Researcher: The target is the ribosomal processing cysteine protease Prp from Eubacteriales: MLTARFKLDRQDRVVSFHLDGHAGTAVKGENIICAAASAIAQTAIGSLQDIARIEPDYQAEDGLIRCQVLYNSEDRDQLIQAASLMGSVRIGCMQLEDSYGSQYITCIDER

The starting antibody Fv, numbered sequentially along each chain, is: VH: EVQLVQSGAEVKKPGDSLKISCKGSGYTFTDFFIGWVRQKPGKGLEWMGIINPHSGRARYSPSSLGQVSISVDKSISTAYLQWSSLKASDTAMYYCAREIDPEEGGPDSHALAYWGQGTLVTVSS VL: QSVLTQPPSVSAAPGQKVTISCSGSNSNIGLLLVSWYQQLPETAPKLLIYEDNKRPSGIPDRFSGSKSGTSATLGITGLQTGDEADYYCGTDPFGNYDGVFGTGTKVTVL

Computed backbone of the complex, before any changes:
Amino acid sequence: MLTARFKLDRQDRVVSFHLDGHAGTAVKGENIICAAASAIAQTAIGSLQDIARIEPDYQAEDGLIRCQVLYNSEDRDQLIQAASLMGSVRIGCMQLEDSYGSQYITCIDER
Amino acid sequence: EVQLVQSGAEVKKPGDSLKISCKGSGYTFTDFFIGWVRQKPGKGLEWMGIINPHSGRARYSPSSLGQVSISVDKSISTAYLQWSSLKASDTAMYYCAREIDPEEGGPDSHALAYWGQGTLVTVSS
Amino acid sequence: QSVLTQPPSVSAAPGQKVTISCSGSNSNIGLLLVSWYQQLPETAPKLLIYEDNKRPSGIPDRFSGSKSGTSATLGITGLQTGDEADYYCGTDPFGNYDGVFGTGTKVTVL
Repeated sequence: MLTARFKLDRQDRVVSFHLDGHAGTAVKGENIICAAASAIAQTAIGSLQDIARIEPDYQAEDGLIRCQVLYNSEDRDQLIQAASLMGSVRIGCMQLEDSYGSQYITCIDER
Repeated sequence: EVQLVQSGAEVKKPGDSLKISCKGSGYTFTDFFIGWVRQKPGKGLEWMGIINPHSGRARYSPSSLGQVSISVDKSISTAYLQWSSLKASDTAMYYCAREIDPEEGGPDSHALAYWGQGTLVTVSS
Repeated sequence: QSVLTQPPSVSAAPGQKVTISCSGSNSNIGLLLVSWYQQLPETAPKLLIYEDNKRPSGIPDRFSGSKSGTSATLGITGLQTGDEADYYCGTDPFGNYDGVFGTGTKVTVL
């Protein structure tokens, strides 16, 4: 089971996400969901770098992807791009949960 | 010993509100999707919608969207189907059902393996 | 809402084989997993087949399912009087794709 944790600020922007690997007994077919969640997260990280031109604080390794963005730019367009890209990870992971079930991926919002 | 126990039969009039229930036991309620299926008198089965009890998010069939509300109360392991204003055409048997276990089905299987006994709703003037 | 087409009824003598067709499209049977349900008179449906051709525990192997393109088929061999029921194919819901049931087939044992 994959756990996706999202830390939200007072404006409901995703400040950080933390995709954490398998818990307990492996479920048949979970590799497909892990691959999908990884693609969503890594696309957002790459898009932060190449589109928003923001270097996030991130780590990607076996069983773990985490990313954090500081919304401290004076460029309003850059802040909107970063919030949208970080928010897209939450939406994508929620869609995975809604499609496959919470036994494969569970999304958790934290304030 | 998975069980889904539904609330009793209802006799209502057009315009009445109604909330029927489906209580799950013998498993972890939040781990499995619950589907709602209706069967009008003398007719076939029809999907109404499906809910993830963990997230509380539901998806509705086109015929049910905006017509009925699907919800859960996790604290009592219960799913609900609710109308704000019943119509005579809502007369049907309503089933709740739980999806198949992941050990049997793959990640994209949502076959309805466990069914409640049904709740007959009769709406007449 | 789209619907899966089944013959209204089929019949055969005890011990014979019946098949029930389920006709759909690329947007349902061609894309989604097929399940089959048995509904005995005045009872809730019961899952017979999931994932196109698999049987849950407790379903005898005289029930079989298959899928080809946009069509699915339920086979019942060794027909028994207790098999007299309504049978529904259906596609499982998945993500943004809605589940759909077939029109239903009444099996009569002669």

Modeller: Every structure and binding outcome here is computed; none is measured.

Researcher: Is VL G95F favourable or unfavourable for binding?

Modeller: Favourable, by the prediction. Gly95 in CDR-L3 only grazes the target's Ser99. Phenylalanine lies against the target's helical Gln95, Leu96, Ser99 and Tyr100, and its backbone hydrogen-bonds to Ser99. The ring probably covers surface that glycine leaves bare. VH Asn52, Ser55 and Arg59 also gain hydrogen bonds to the target's Asp98. This becomes the running best.

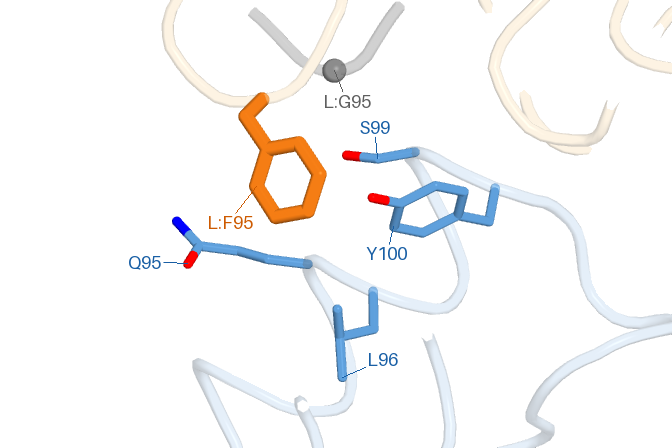
VL G95F beside target Gln95, Leu96, Ser99 and Tyr100, with the old side chain gray, the new one orange and the target blue. These views use one predicted model apiece and draw its polar contacts as dashes; the text counts only contacts that most of the models share.

Researcher: Could VH F33Y with VH D108E boost binding?

Modeller: No, predicted binding falls sharply. Phe33 in CDR-H1 rests on the target's Asp98, Ser99 and Gly101, while Asp108 in CDR-H3 just brushes its Tyr100. The variant has no reliable pose. The added hydroxyl may crowd a close fit, but the edits' effects cannot be separated. Neither is kept.

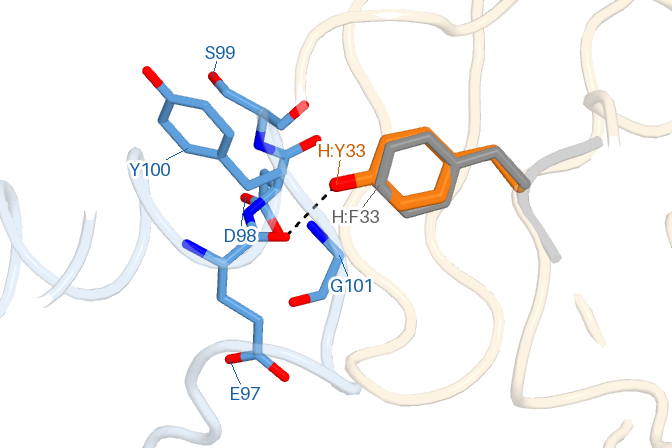
VH F33Y near target residues Glu97 to Gly101.

Researcher: Do VH F32H and VH P107M make the binder stick better?

Modeller: Yes, modelled binding improves. VH position 32 makes no lasting target contact with either side chain. In CDR-H3, Met107 keeps proline's contacts with the target's Gly29, Tyr100 and Tyr104 and also reaches Ile33. A flexible, nonpolar chain plausibly suits that patch, though His32 could contribute indirectly. Both join the running best.

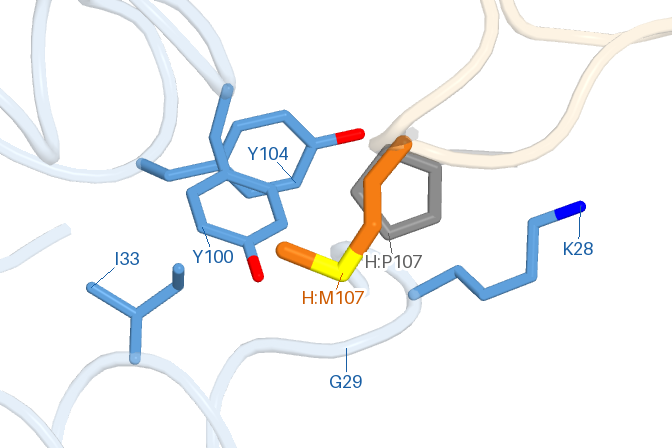
VH P107M with target Lys28, Gly29, Ile33, Tyr100 and Tyr104.

Researcher: Is VH N52R with VL F94D favourable or unfavourable?

Modeller: Strongly unfavourable in the prediction, with no dependable pose. Asn52 in CDR-H2 hydrogen-bonds to the target's Asp98 and Ser102, and Phe94 in CDR-L3 sits against its Ser99 and Tyr100. Arginine may be too long for the first site, and aspartate puts charge where a ring was packed. Either could be responsible, and both are dropped.

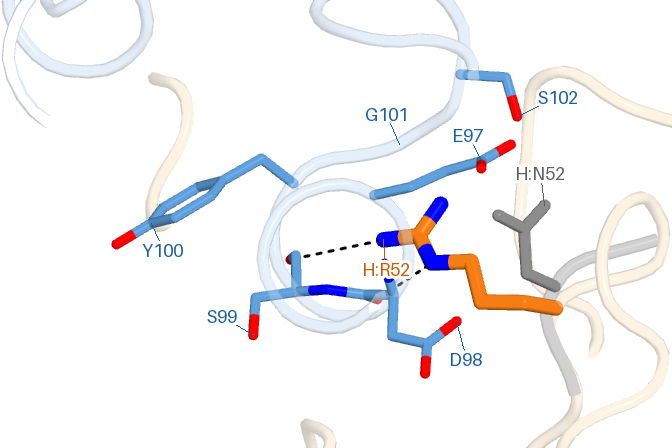
VH N52R near target residues Glu97 to Ser102.

Researcher: Could VH S55D with VH M107P strengthen binding?

Modeller: No, it likely weakens it greatly, and no convincing pose emerges. Ser55 in CDR-H2 hydrogen-bonds to the target's Asp98, which aspartate would probably repel. Proline replaces the methionine that reaches the target's Ile33. Earlier designs dock with Pro107, so Asp55 is the likelier cause, though it is not isolated. The running best stands.

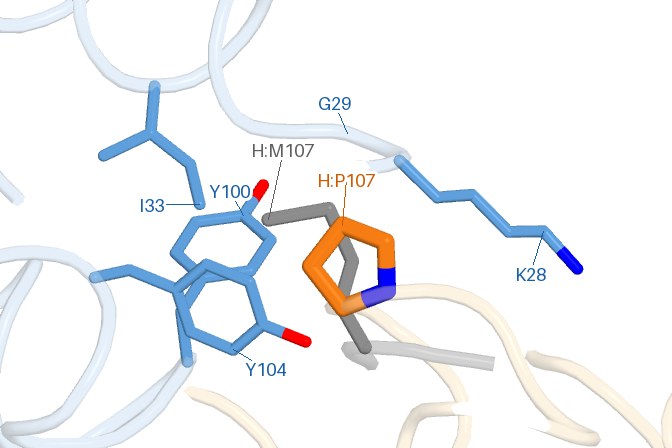
VH M107P with target Lys28, Gly29, Ile33, Tyr100 and Tyr104.

Researcher: Does the binder hold on better with VH N52L and VH M107I?

Modeller: No, predicted binding is far worse, and the complex cannot be placed reliably. Leucine's side chain cannot make Asn52's hydrogen bonds to the target's Asp98 and Ser102. Isoleucine stays nonpolar, but its branching might fit less well than methionine against the target's Tyr100 and Tyr104. The blame is unresolved, and neither edit stays.

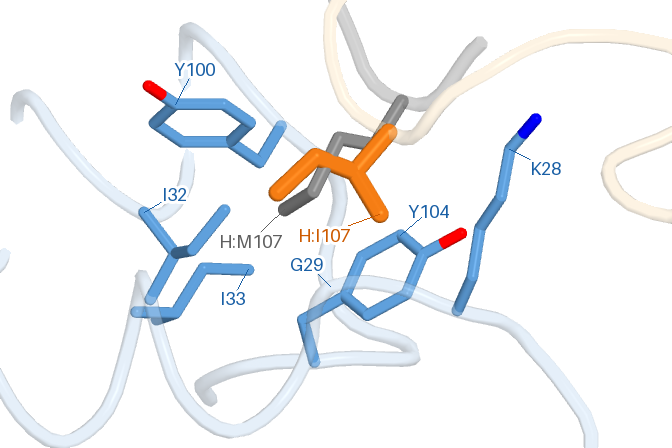
VH M107I with target Lys28, Gly29, Ile32, Ile33, Tyr100 and Tyr104.

Researcher: Would you call VH R59N with VL L32R favourable or unfavourable?

Modeller: Favourable, as computed. Arg59 in CDR-H2 hydrogen-bonds to the target's Asp98 backbone and Ser99, whereas asparagine hardly reaches Asp98. VL position 32, in CDR-L1, makes no consistent contact before or after. VH Asn52 gains a hydrogen bond to the target's Glu97 backbone, while VL Asn96 loses one to its Gln95. These contacts do not readily explain the gain. Both edits enter the running best.

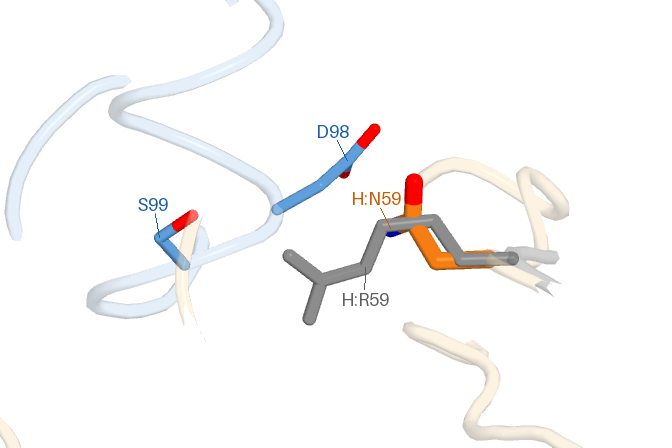
VH R59N beside target Asp98 and Ser99.

Researcher: Could VH F33L alone boost binding?

Modeller: No, expected binding drops steeply, leaving no trustworthy pose. Leucine is hydrophobic too, but lacks the flat face that Phe33 lays over the target's Asp98, Ser99 and Gly101, where the helix gives way to a loop. That suggests shape matters here as well as hydrophobicity. Phe33 stays.

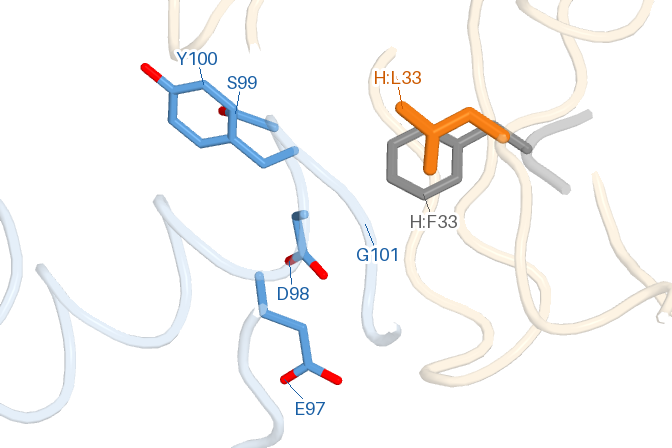
VH F33L near target residues Glu97 to Gly101.

Researcher: Does VH F33H make it stick better?

Modeller: No, modelled binding is much worse. Histidine hydrogen-bonds to the target's Asp98 backbone, but phenylalanine's packing is gone, and VH Asn52 loses its bond to the target's Glu97 backbone. A smaller, polar ring apparently cannot replace that packing, even with a new hydrogen bond. The running best is unchanged.

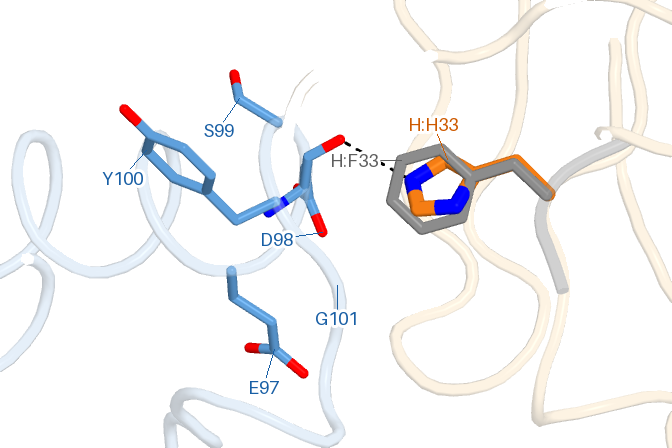
VH F33H near target residues Glu97 to Gly101.

Researcher: Is VH N52D with VH S55G favourable or unfavourable?

Modeller: Very unfavourable, the prediction says. Asp52 touches the target's Gly101 and hydrogen-bonds to its Ser102, as does the backbone of Gly55. However, both positions lose their bonds to the target's Asp98, and position 52 loses Glu97's backbone too. Neighbouring contacts shift, with VH Arg57 leaving the target's Met94. Trading donors for a negative charge and a glycine probably suits this acidic stretch poorly. The pair is discarded.

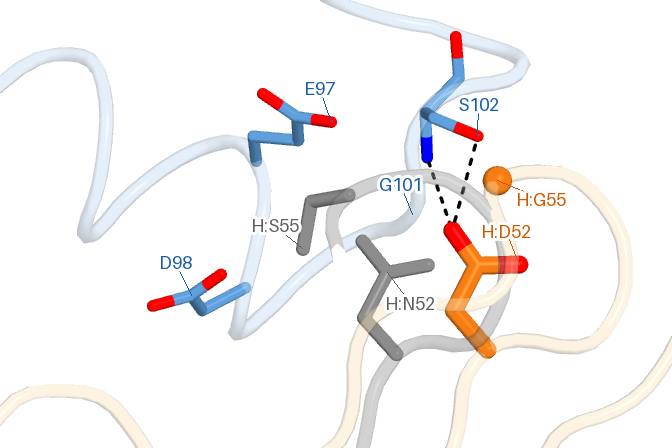
VH N52D and S55G with target Glu97, Asp98, Gly101 and Ser102.

Researcher: Could VL F94Q improve binding?

Modeller: No, it likely reduces binding by a wide margin. Glutamine keeps no stable contact where Phe94 meets the target's Ser99 and Tyr100. Next door, VL Phe95 loses the target's Leu96 and Tyr100 and its hydrogen bond to Ser99. VH His54 gains a bond to the target's Glu97, seemingly too little to compensate. Phe94 appears to hold its neighbour in place, and it is retained.

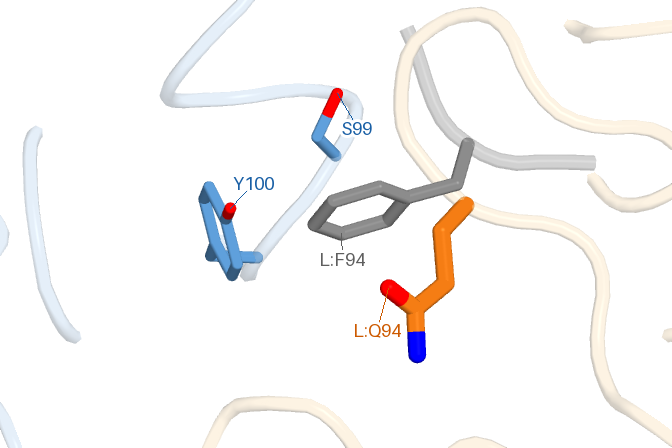
VL F94Q beside target Ser99 and Tyr100.

Researcher: Do VH S55K and VL F94L tighten the binder's grip?

Modeller: No, computed binding is far poorer, without a credible pose. Lysine complements the target's Asp98 in charge, but may be too long to replace serine's short hydrogen bond. Leucine removes the aromatic face against the target's Ser99 and Tyr100. Either edit could explain the loss, and neither is carried forward.

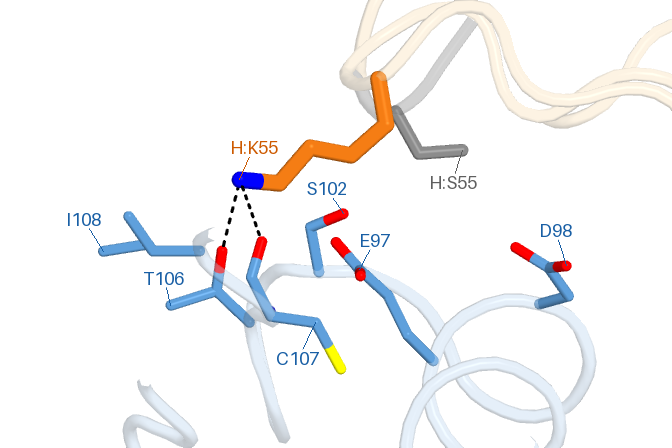
VH S55K with target Glu97, Asp98, Ser102, Thr106, Cys107 and Ile108.

Researcher: Is VH F33Y with VH S55N favourable or unfavourable?

Modeller: Markedly unfavourable in the model, which gives no secure pose. Tyrosine adds a hydroxyl to the ring lying on the target's Asp98, Ser99 and Gly101. Asparagine could still donate a hydrogen bond to Asp98, but is bulkier than serine. Both steps containing Tyr33 fare badly, which casts suspicion on it, though it never appears alone. The running best holds.

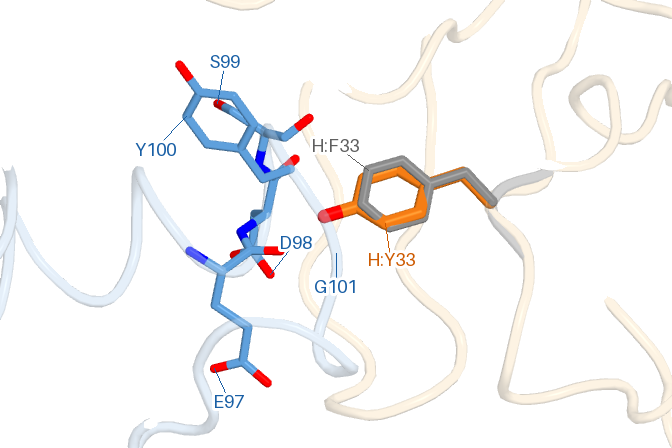
VH F33Y, laid onto the earlier design's pose, near target residues Glu97 to Gly101.

Researcher: Could VL F95P boost binding?

Modeller: No, predicted binding falls heavily and the pose becomes uncertain. Proline removes the ring covering the target's Gln95, Leu96, Ser99 and Tyr100. It also restricts the loop and has no backbone NH, which may disrupt the hydrogen bond to Ser99. Phe95 stays.

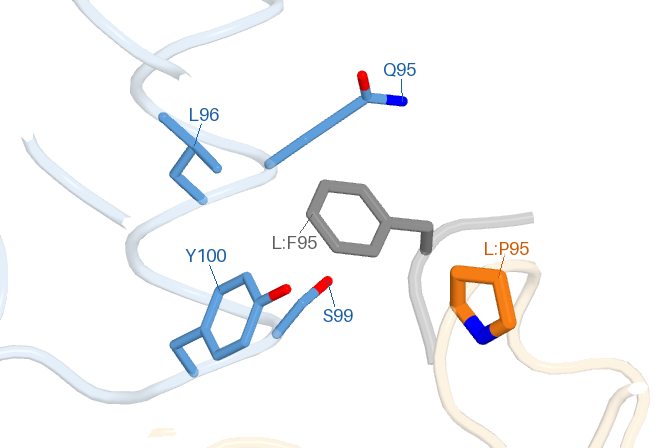
VL F95P, laid onto the earlier design's pose, with target Gln95, Leu96, Ser99 and Tyr100.

Researcher: Which design is best overall?

Modeller: The one carrying VH F32H, R59N and P107M with VL L32R and G95F. It is predicted to bind far better than the start, with a confidently modelled interface. Its sequence is: VH: EVQLVQSGAEVKKPGDSLKISCKGSGYTFTDHFIGWVRQKPGKGLEWMGIINPHSGRANYSPSSLGQVSISVDKSISTAYLQWSSLKASDTAMYYCAREIDPEEGGMDSHALAYWGQGTLVTVSS VL: QSVLTQPPSVSAAPGQKVTISCSGSNSNIGLRLVSWYQQLPETAPKLLIYEDNKRPSGIPDRFSGSKSGTSATLGITGLQTGDEADYYCGTDPFFNYDGVFGTGTKVTVL

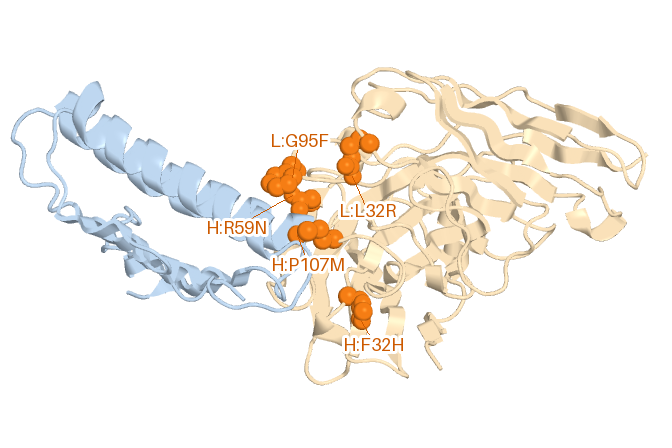
The final complex, with the target pale blue, the binder pale orange and side chains that differ from the start as orange spheres.

Researcher: What does this target want from a binder?

Modeller: The predictions favour covering the target's stretch from Met94 to Tyr104, with phenylalanine at VH 33, VL 94 and VL 95, each supported by single edits. Around the target's acidic Glu97 and Asp98, they favour the small hydrogen-bond donors VH Asn52 and Ser55, alongside Arg57's salt bridges. VH His54 and His110 add hydrogen bonds to the target's Ser102 and Ser99 backbone, while flexible VH Met107 suits the patch around its Ile33, Tyr100 and Tyr104. The case for these polar residues and Met107 is weaker, resting on paired edits or contacts alone.

The predictions argue against replacing any of the three phenylalanines and, more tentatively, against negative charge, extra bulk or lost donors at VH 52 and 55.